# Mutating a minibinder against a Ruminococcus acetyltransferase

The target was the [ribosomal protein bS18]-alanine N-acetyltransferase from Ruminococcus.

Target sequence: MLTIVKMNEENVEQAAQVAAQCLREAWSVETCRKQLTNPNDTTLVAFESDKAVGFLSCWCIAGEAEINNVCVLPDHRRKGIAKAMFDKLAELLPDAQSWVLEVRESNTAAIALYESLGFSPAGVRRNFYEDPTENAVIMVK

Starting binder sequence: MYEFITTWTERQKRGDTQLFVLVEQARVDNPGLEITVEVESLDDGSAIVIIEANNEEILEKVADEVYEIMEEYN

Backbone model:
């Protein structure tokens, strides 16, 4: 059973664990805990039953939502978990007027997902990613 | 195609989310507009911002808004 919840004191360690498994520069548990008191932060954790399998962090200031991190554990991809996290986020941020994220130019699967969610390519940050060096496509909704 | 090029300091780079939103809004507001924006970070922490558009008048308005972002993060 899939549930999408806000990160909180009860799940913050599991959230950090998921982030560490699929993000290069994942937040530590301490950093995740610090975000619990940030009024601009909305961070979501996806659970299949009692297992955390997805993480989405977002900062929203003055109606502009910036998606900082999106990850789903490899064994749980292509089950609509990312879409479910975005749907929950939109429910929690009804006043967001624009949405922004960046993605590796070569990550055609993620780009296709974001396009299906209503994002469009808006511009490029050249050589933004390292190891390997690659442009970031900036997508806006 | 018309071009607008400027250099952003490290502080001004903090406004680049507003830049991408600004350009997307210009596309939405102006059917038929072709506009692209690229940002390239330099080794000294600054960035080059390059905006190209098929309409000079709209590009000038966009450039004015870019300067406002630059002032906000000055």
């Amino acid at each position: 059973m899939l549930t999408i919840v806000k990160m909180n004191e009860e799940n913050v360690e599991q959230a950090a664990q998921v982030a560490a498994q699929c993000l290069r520069e994942a937040w530590s548990v301490e950093t995740c805990r610090k975000q619990l008191t940030n009024p601009n932060d909305t961070t979501l954790v996806a659970f299949e039953s009692d297992k955390a399998v997805g993480f989405l962090s977002c900062w929203c200031i003055a109606g502009e939502a910036e998606i900082n991190n999106v990850c789903v554990l490899p064994d749980h991809r292509r089950k609509g978990i990312a879409k479910a996290m975005f749907d929950k986020l939109a429910e929690l941020l009804p006043d967001a007027q624009s949405w922004v994220l960046e993605v590796r130019e070569s990550n055609t699967a993620a780009i296709a997902l974001y396009e299906s969610l209503g994002f469009s390519p808006a511009g490029v940050r050249r050589n933004f990613y390292e190891d390997p060096t690659e442009n970031a496509v900036i997508m806006v909704k | 195609m018309y071009e607008f090029i400027t250099t952003w300091t490290e502080r001004q780079k903090r406004g680049d989310t507003q830049l991408f939103v600004l350009v997307e809004q210009a596309r939405v507001d102006n059917p038929g507009l072709e506009i692209t924006v690229e940002v390239e970070s330099l080794d000294d922490g600054s960035a080059i911002v390059i905006i190209e558009a098929n309409n000079e008048e709209i590009l000038e308005k966009v450039a004015d808004e870019v300067y406002e972002i630059m002032e906000e993060y000055n």

All structures here were predicted, and every outcome was computed from them rather than measured.

## The first helix and the target's sheet

The first candidate changed the binder's glutamate 24 to histidine, at a position in the first helix that rested against the target's Val140. It ranked higher and became the baseline. His24 kept that contact and added a hydrogen bond to the target's Ser120, probably because its ring can both cover a nonpolar surface and pair with a hydroxyl.

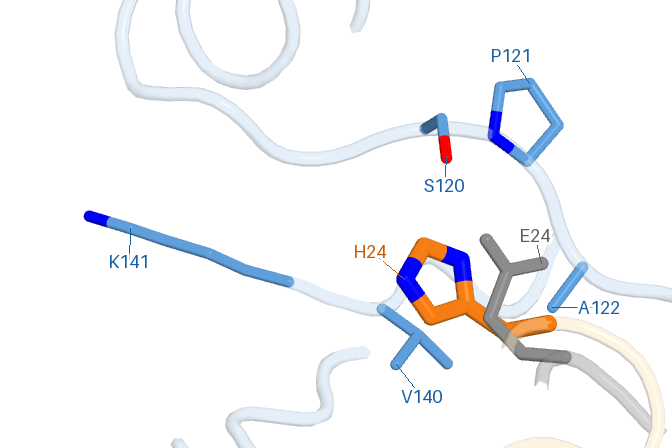
Glutamate 24 (gray) to histidine (orange), with target residues in blue, including Ser120, Val140 and Lys141. These views use one predicted model apiece and draw its polar contacts as dashes; only those that persist from model to model count as bonds in the text.

Next came phenylalanine 20 to alanine. One helical turn from His24, the ring lay across the target's Ala122, Gly123, Val124, Arg125 and Ile138. This candidate ranked far lower and was dropped. No reliable complex was predicted, suggesting that a methyl group could not replace the broad cover of the ring.

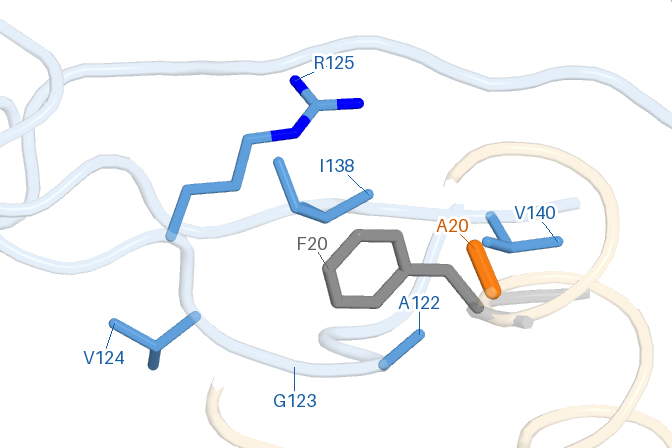
Phenylalanine 20 to alanine, overlaid on the earlier pose near the target's Gly123, Arg125 and Ile138.

Arginine 27 to phenylalanine replaced a helix residue that touched the target's Ala122 and hydrogen-bonded to the backbone there and at Pro121. The ranking hardly moved, so arginine stayed. Phe27 made no lasting target contact, while the binder's Val37 gained a backbone hydrogen bond to Ala122. Either the arginine's bonds mattered little or the new one compensated.

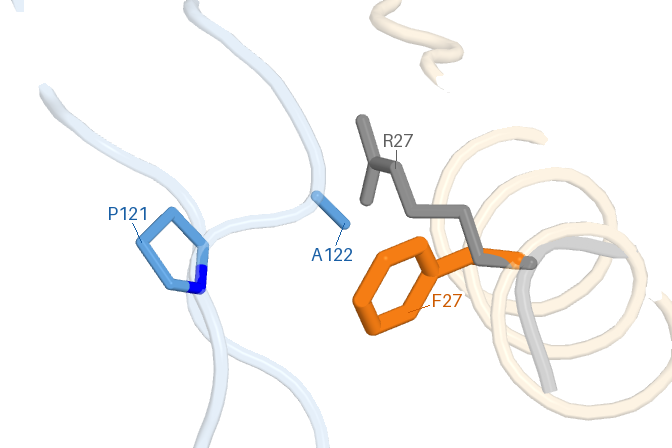
Arginine 27 to phenylalanine, beside the target's Pro121 and Ala122.

## The pairing strand and the helix beside it

One candidate combined arginine 27 to methionine, valine 39 to isoleucine and isoleucine 50 to valine. Arg27 bonded to the target's backbone, and Val39, in the binder's second strand, paired backbone to backbone with the target's Val124 and Arg126. Ile50, in the third strand, lay outside the interface. The combination ranked higher, and all three mutations were carried forward. Met27 leaned on Ala122 and Ile39 preserved the pairing, though the binder's Phe20 lost touch with Val124. These contacts did not explain the gain, which may have come from packing within the binder.

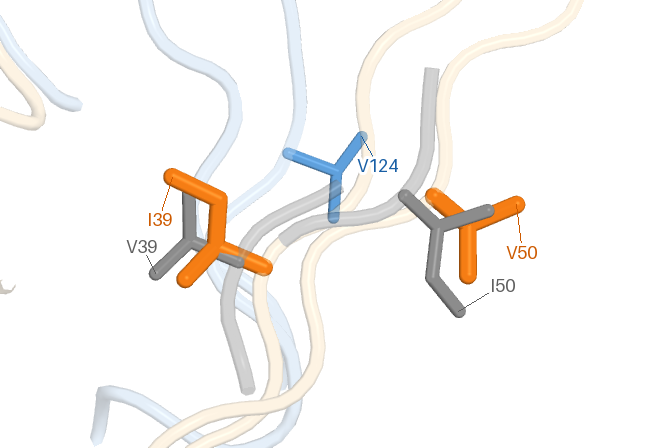
Valine 39 to isoleucine and isoleucine 50 to valine, with the target's Val124.

Aspartate 16 to valine came together with valine 21 to lysine and glutamate 38 to glutamine. In the helix, Asp16 formed a salt bridge with the target's Arg125 and Val21 touched its Ser98; in the strand, Glu38 formed a salt bridge with its Arg126. The candidate fell far below the baseline, with no dependable pose. Removing two acids and adding a base plausibly suited this arginine-bearing surface poorly.

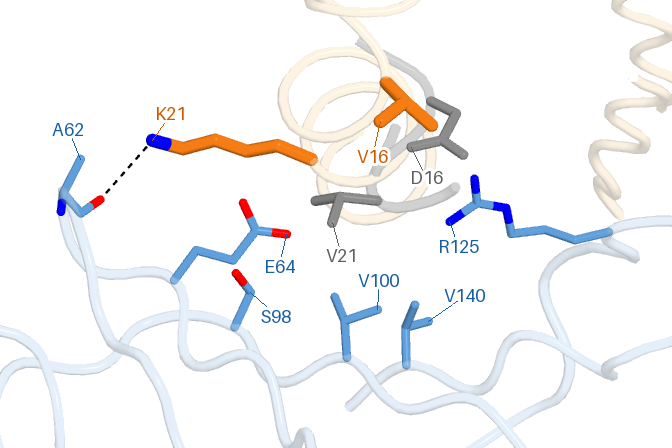
Valine 21 to lysine and aspartate 16 to valine, near the target's Glu64, Ser98 and Arg125.

Methionine 27 to valine and isoleucine 39 to lysine altered the contact with the target's Ala122 and a residue in the paired strand. Together they ranked far lower. Lys39 kept the backbone bonds, but neither Val27 nor Phe20 of the binder held on to Ala122. Valine may have been too short, or lysine less able to support the strand than a branched, nonpolar residue.

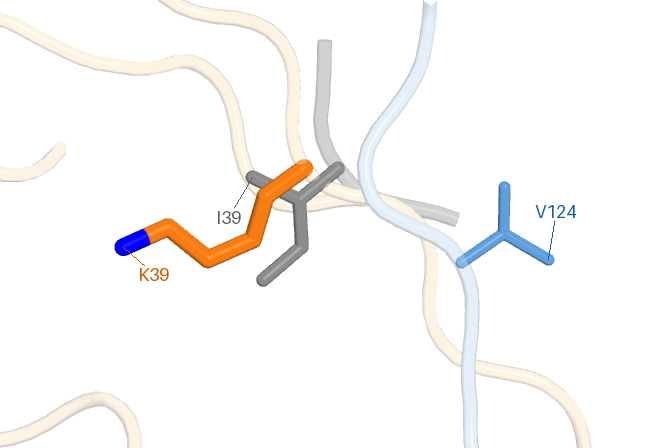
Isoleucine 39 to lysine, opposite the target's Val124.

Another candidate carried phenylalanine 20 to tryptophan, valine 37 to arginine and isoleucine 39 to leucine. Phe20 covered the patch around the target's Gly123, while Val37 and Ile39 both paired with its Val124. It ranked much lower, and the binder could not be placed with confidence. A larger ring might have crowded the patch, or arginine might have unsettled the strand.

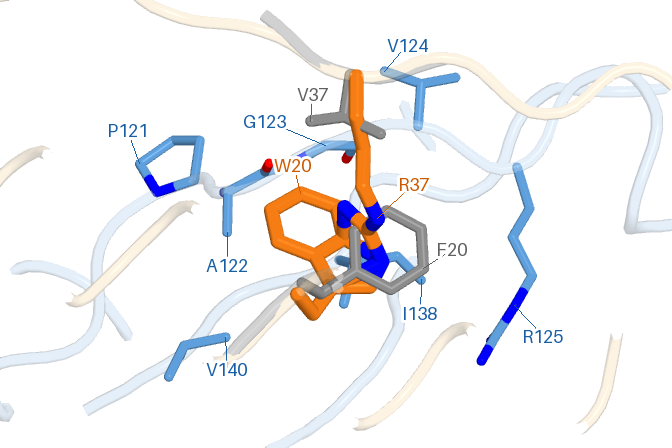
Phenylalanine 20 to tryptophan and valine 37 to arginine, overlaid on the earlier pose near the target's Gly123, Val124 and Ile138.

Glutamate 38 to alanine shortened a side chain that lay against the target's Arg126 and formed a salt bridge with it. The result was about level with the baseline, which kept glutamate. Ala38 still touched Arg126, and the binder's Phe20 regained contact with the target's Val124. This salt bridge appeared dispensable, as those exposed to water often are.

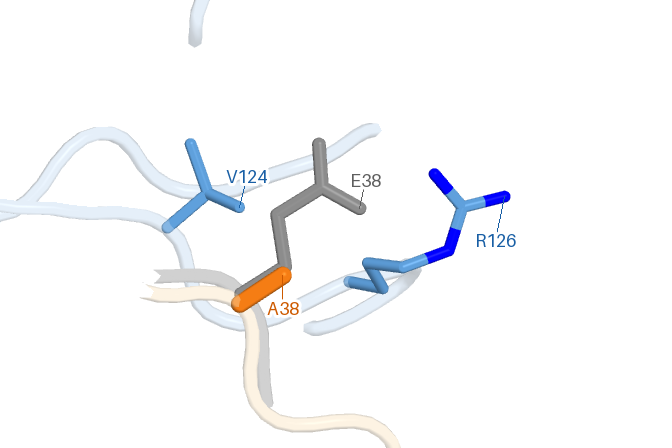
Glutamate 38 to alanine, beside the target's Val124 and Arg126.

## Around the target's Arg125 and Arg126

Threonine 17 to tyrosine, histidine 24 to tryptophan and glutamate 38 to asparagine were tried together. Thr17 touched the target's Val100, His24 its Ser120, Val140 and Lys141, and Glu38 its Arg126. The ranking dropped sharply. Tyr17 reached further, to the target's Glu66, Glu102 and Arg125, and hydrogen-bonded to Glu102. However, Trp24 lost the Ser120 bond and Asn38 only grazed the target. Those losses may have outweighed the added contacts.

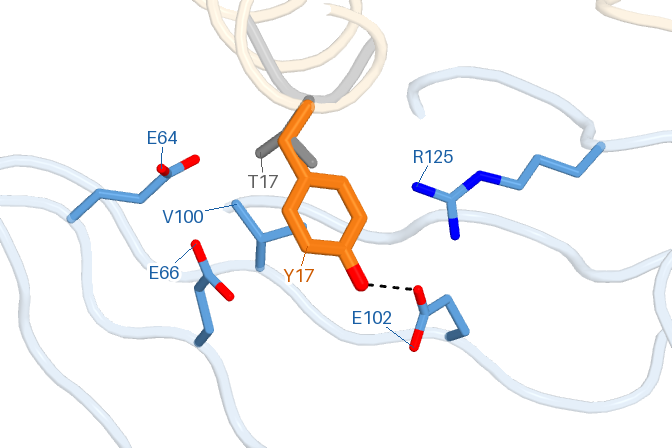
Threonine 17 to tyrosine, among the target's Glu66, Val100, Glu102 and Arg125.

Aspartate 16 to valine was then made alone, replacing the salt-bridge partner of the target's Arg125. It ranked far lower. Val16 still lay against Arg125, and contacts appeared elsewhere, including a hydrogen bond from the binder's Glu40 to the target's Asn127. These apparently could not replace the charge pair, whose loss could also account for the earlier drop involving Val16.

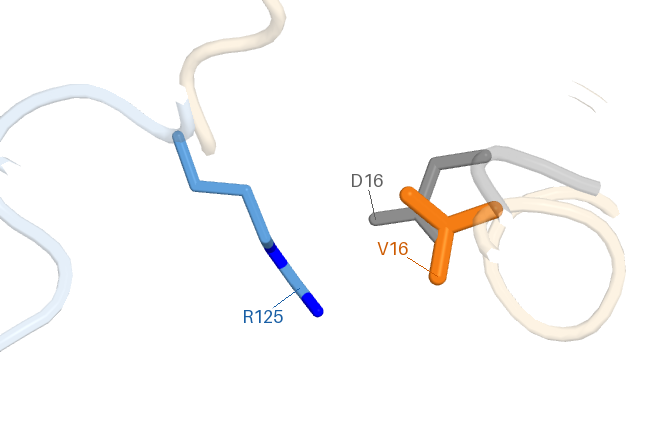
Aspartate 16 to valine, facing the target's Arg125.

In the second strand, isoleucine 39 to leucine accompanied glutamate 40 to lysine. Ile39 paired with the target's backbone, and Glu40 rested on its Arg126. This pair ranked lower and was set aside. Both positions kept their contacts, but the binder's Phe20 lost the target's Ala122. Possible causes were repulsion between lysine and arginine, and leucine's weaker preference for strands.

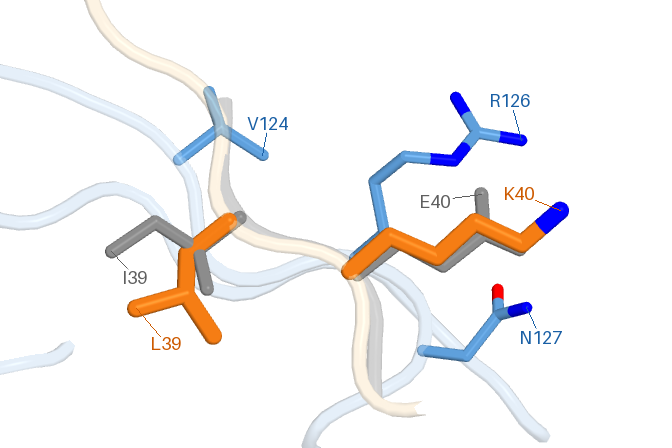
Isoleucine 39 to leucine and glutamate 40 to lysine, with the target's Val124, Arg126 and Asn127.

## The patch at the target's Ser98 and the scaffold behind the interface

Valine 21 to isoleucine was joined by isoleucine 5 to lysine and isoleucine 48 to valine. Val21 touched the target's Ser98, whereas the other two, in the first and third strands, had no regular target contact. Ranking higher, this candidate became the baseline. Ile21 now reached the target's Glu64 and Val100 as well. Its extra carbon plausibly filled a gap, although the other mutations may have contributed.

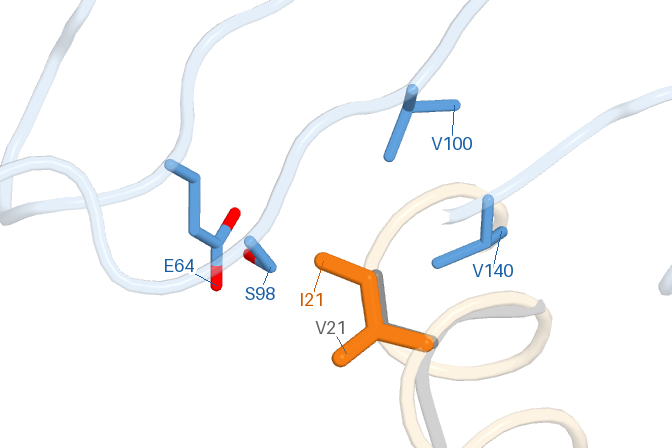
Valine 21 to isoleucine, near the target's Glu64, Ser98 and Val100.

Isoleucine 21 to histidine put a polar ring where the side chain had met Glu64, Ser98 and Val100 of the target. It ranked far below the baseline. His21 hydrogen-bonded to Glu64 and touched the target's Ser98 and Val140, but no longer Val100. Further along the helix, His24 lost the target's Ser120 and Lys141, and Met27 its Ala122. Accommodating the ring seemed to disturb how the helix sat.

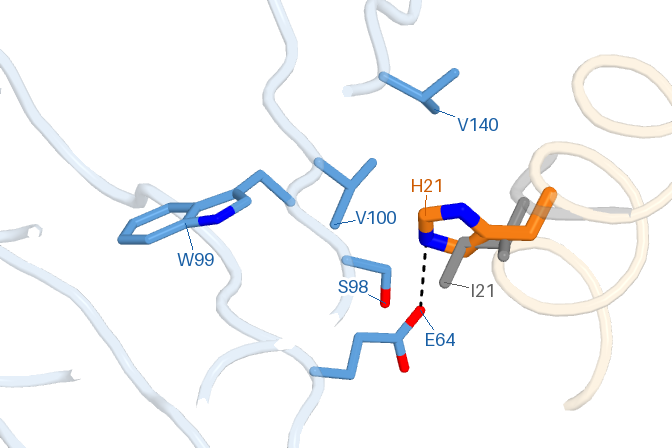
Isoleucine 21 to histidine, with the target's Glu64, Ser98, Val100 and Val140.

Tryptophan 8 to methionine, in the first strand, and tyrosine 73 to asparagine, in the second helix, changed residues with no persistent target contact. The candidate ranked higher, and both entered the baseline. Neither new residue engaged the target. Yet the binder's Thr17 gained a hydrogen bond to the target's Arg125, Phe20 regained its Val124, and Val37 added a backbone bond to its Ala122. A small adjustment of the fold may have seated the interface better.

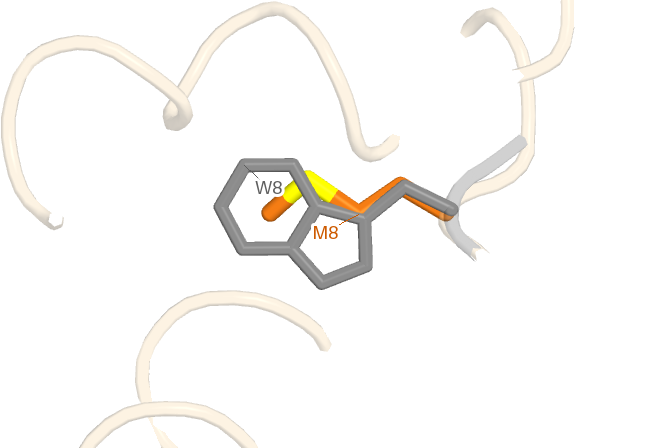
Tryptophan 8 to methionine, with no target residue near enough to be drawn.

## Along the target strand from Ser120 to Arg125

Histidine 24 to phenylalanine, glutamate 38 to asparagine and isoleucine 39 to tryptophan came next. The old residues supplied, respectively, the bond to the target's Ser120, a salt bridge to its Arg126 and backbone pairing. A much lower ranking followed. Phe24 touched Ser120 without bonding to it, and Asn38 scarcely met the target. Trp39 stayed paired and reached the target's Arg125, but the binder's Thr17 lost its bond there and Phe20 lost some packing. The missing histidine bond and the added bulk were both plausible causes.

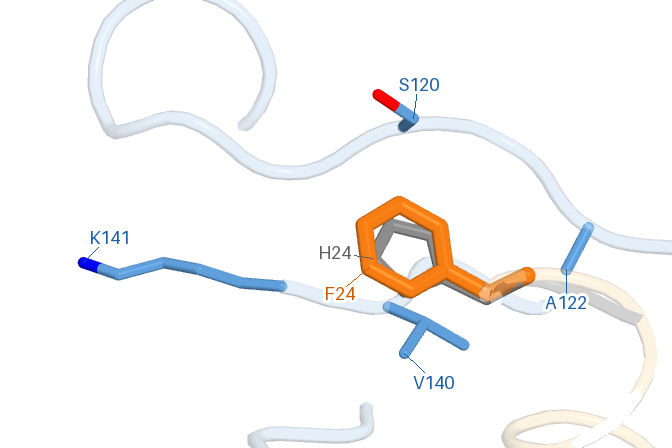
Histidine 24 to phenylalanine, beside the target's Ser120, Val140 and Lys141.

Phenylalanine 20 to leucine was paired with valine 37 to aspartate. The ring spanned the target's Ala122 to Arg125 and Ile138, and Val37 shared backbone bonds with its Ala122 and Val124. This candidate ranked far lower and yielded no trustworthy pose. Leucine lacks a flat aromatic face and aspartate is a poor strand former, so either could have been responsible.

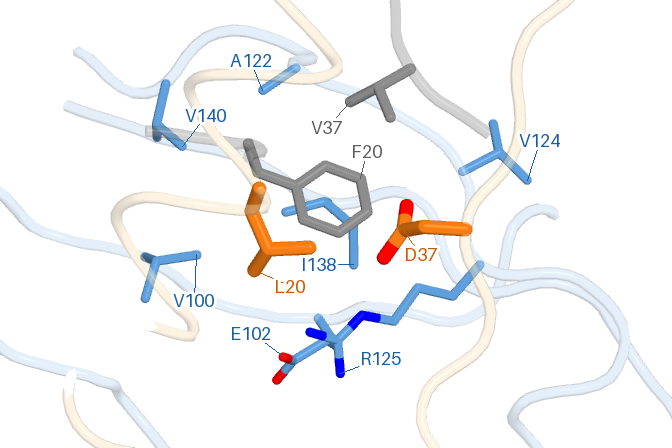
Phenylalanine 20 to leucine and valine 37 to aspartate, near the target's Ala122, Val124 and Ile138.

Within the first helix, a candidate changed aspartate 16 to glycine, phenylalanine 20 to aspartate and valine 23 to threonine. Asp16 paired with the target's Arg125, Phe20 covered the adjoining patch, and Val23 just brushed the target's Ala122. It landed far below the baseline, its placement uncertain. Losing both the salt bridge and the ring was the likely reason, and glycine may also have loosened the helix.

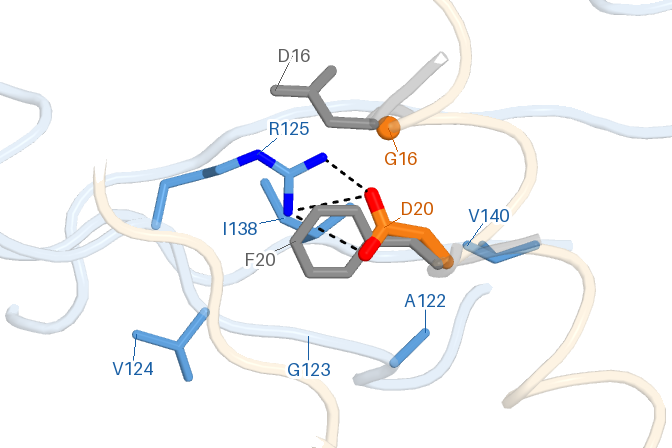
Phenylalanine 20 to aspartate and aspartate 16 to glycine, by the target's Gly123, Arg125 and Ile138.

Methionine 27 to glutamate, isoleucine 35 to valine and glutamate 38 to lysine spanned helix and strand. Met27 rested on the target's Ala122, which Ile35 only skimmed, and Glu38 paired with its Arg126. The set ranked much lower. Glu27 now formed a salt bridge with Arg126, while Val35 and Lys38 had no stable target contact. That change of partner suggested that the binder had shifted into a less favorable position.

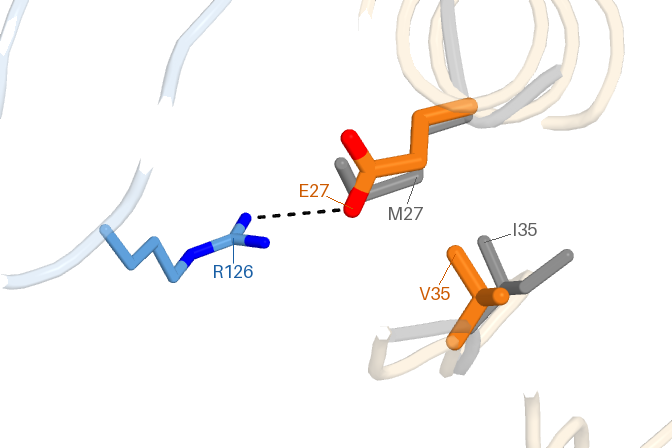
Methionine 27 to glutamate and isoleucine 35 to valine, with the old binder overlaid on the new pose near the target's Arg126.

Aspartate 16 to lysine, glutamine 18 to tyrosine and methionine 27 to phenylalanine all lay in the first helix. Asp16 paired with the target's Arg125, Gln18 hydrogen-bonded to its Glu64, and Met27 touched its Ala122. The candidate ranked far lower, without a convincing complex. Lysine facing arginine was the likeliest cause, since removing Asp16 alone had been costly, whereas Phe27 had been tolerated in an earlier baseline.

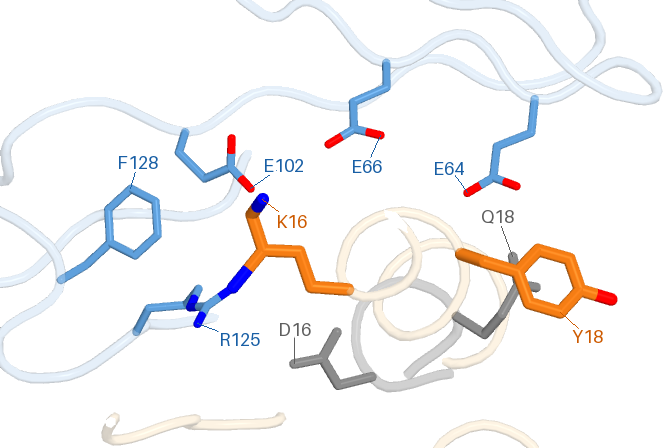
Aspartate 16 to lysine and glutamine 18 to tyrosine, near the target's Glu64, Glu66 and Arg125.

## The whole interface

The best design was the baseline that acquired Met8 and Asn73, and it ranked far higher than the start, with a confidently predicted interface. It also carried Lys5, Ile21, His24, Met27, Ile39, Val48 and Val50.

Final binder sequence: MYEFKTTMTERQKRGDTQLFILVHQAMVDNPGLEITVEIESLDDGSAVVVIEANNEEILEKVADEVYEIMEENN

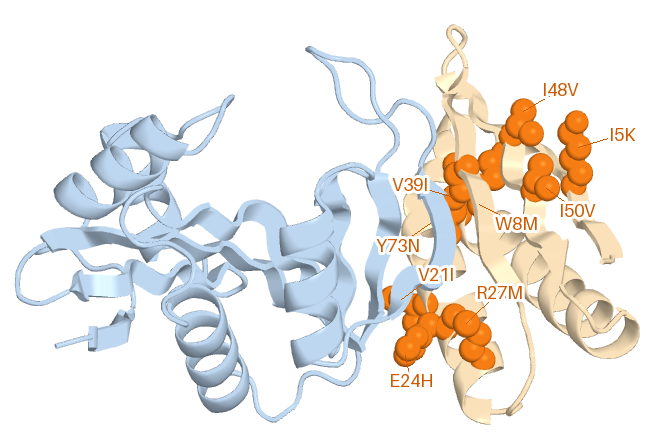
The final complex, with the target pale blue, the binder pale orange and side chains that differ from the start as orange spheres.

The predictions favored a binder that laid a helix on the target's sheet and paired a strand with its edge. In the helix, single mutations gave the clearest support for aspartate at 16 opposite the target's Arg125, phenylalanine at 20 over its Gly123 and Ile138, and histidine at 24 between its Ser120 and Val140. Medium-sized nonpolar residues suited binder positions 21 and 27, though isoleucine and methionine each arrived with other mutations.

In the binder's strand, the predictions favored valine at 37 and isoleucine at 39, branched residues whose backbones paired with the target's Ala122, Val124 and Arg126. Glutamates at 38 and 40 complemented Arg126, although alanine served about as well at 38. For predicted affinity, the changes to avoid were losing the binder's Asp16 or Phe20 and putting histidine at 21. Combined mutations also argued, less directly, against positive charges facing the target's arginines and against charged or bulky residues at binder positions 37 and 39.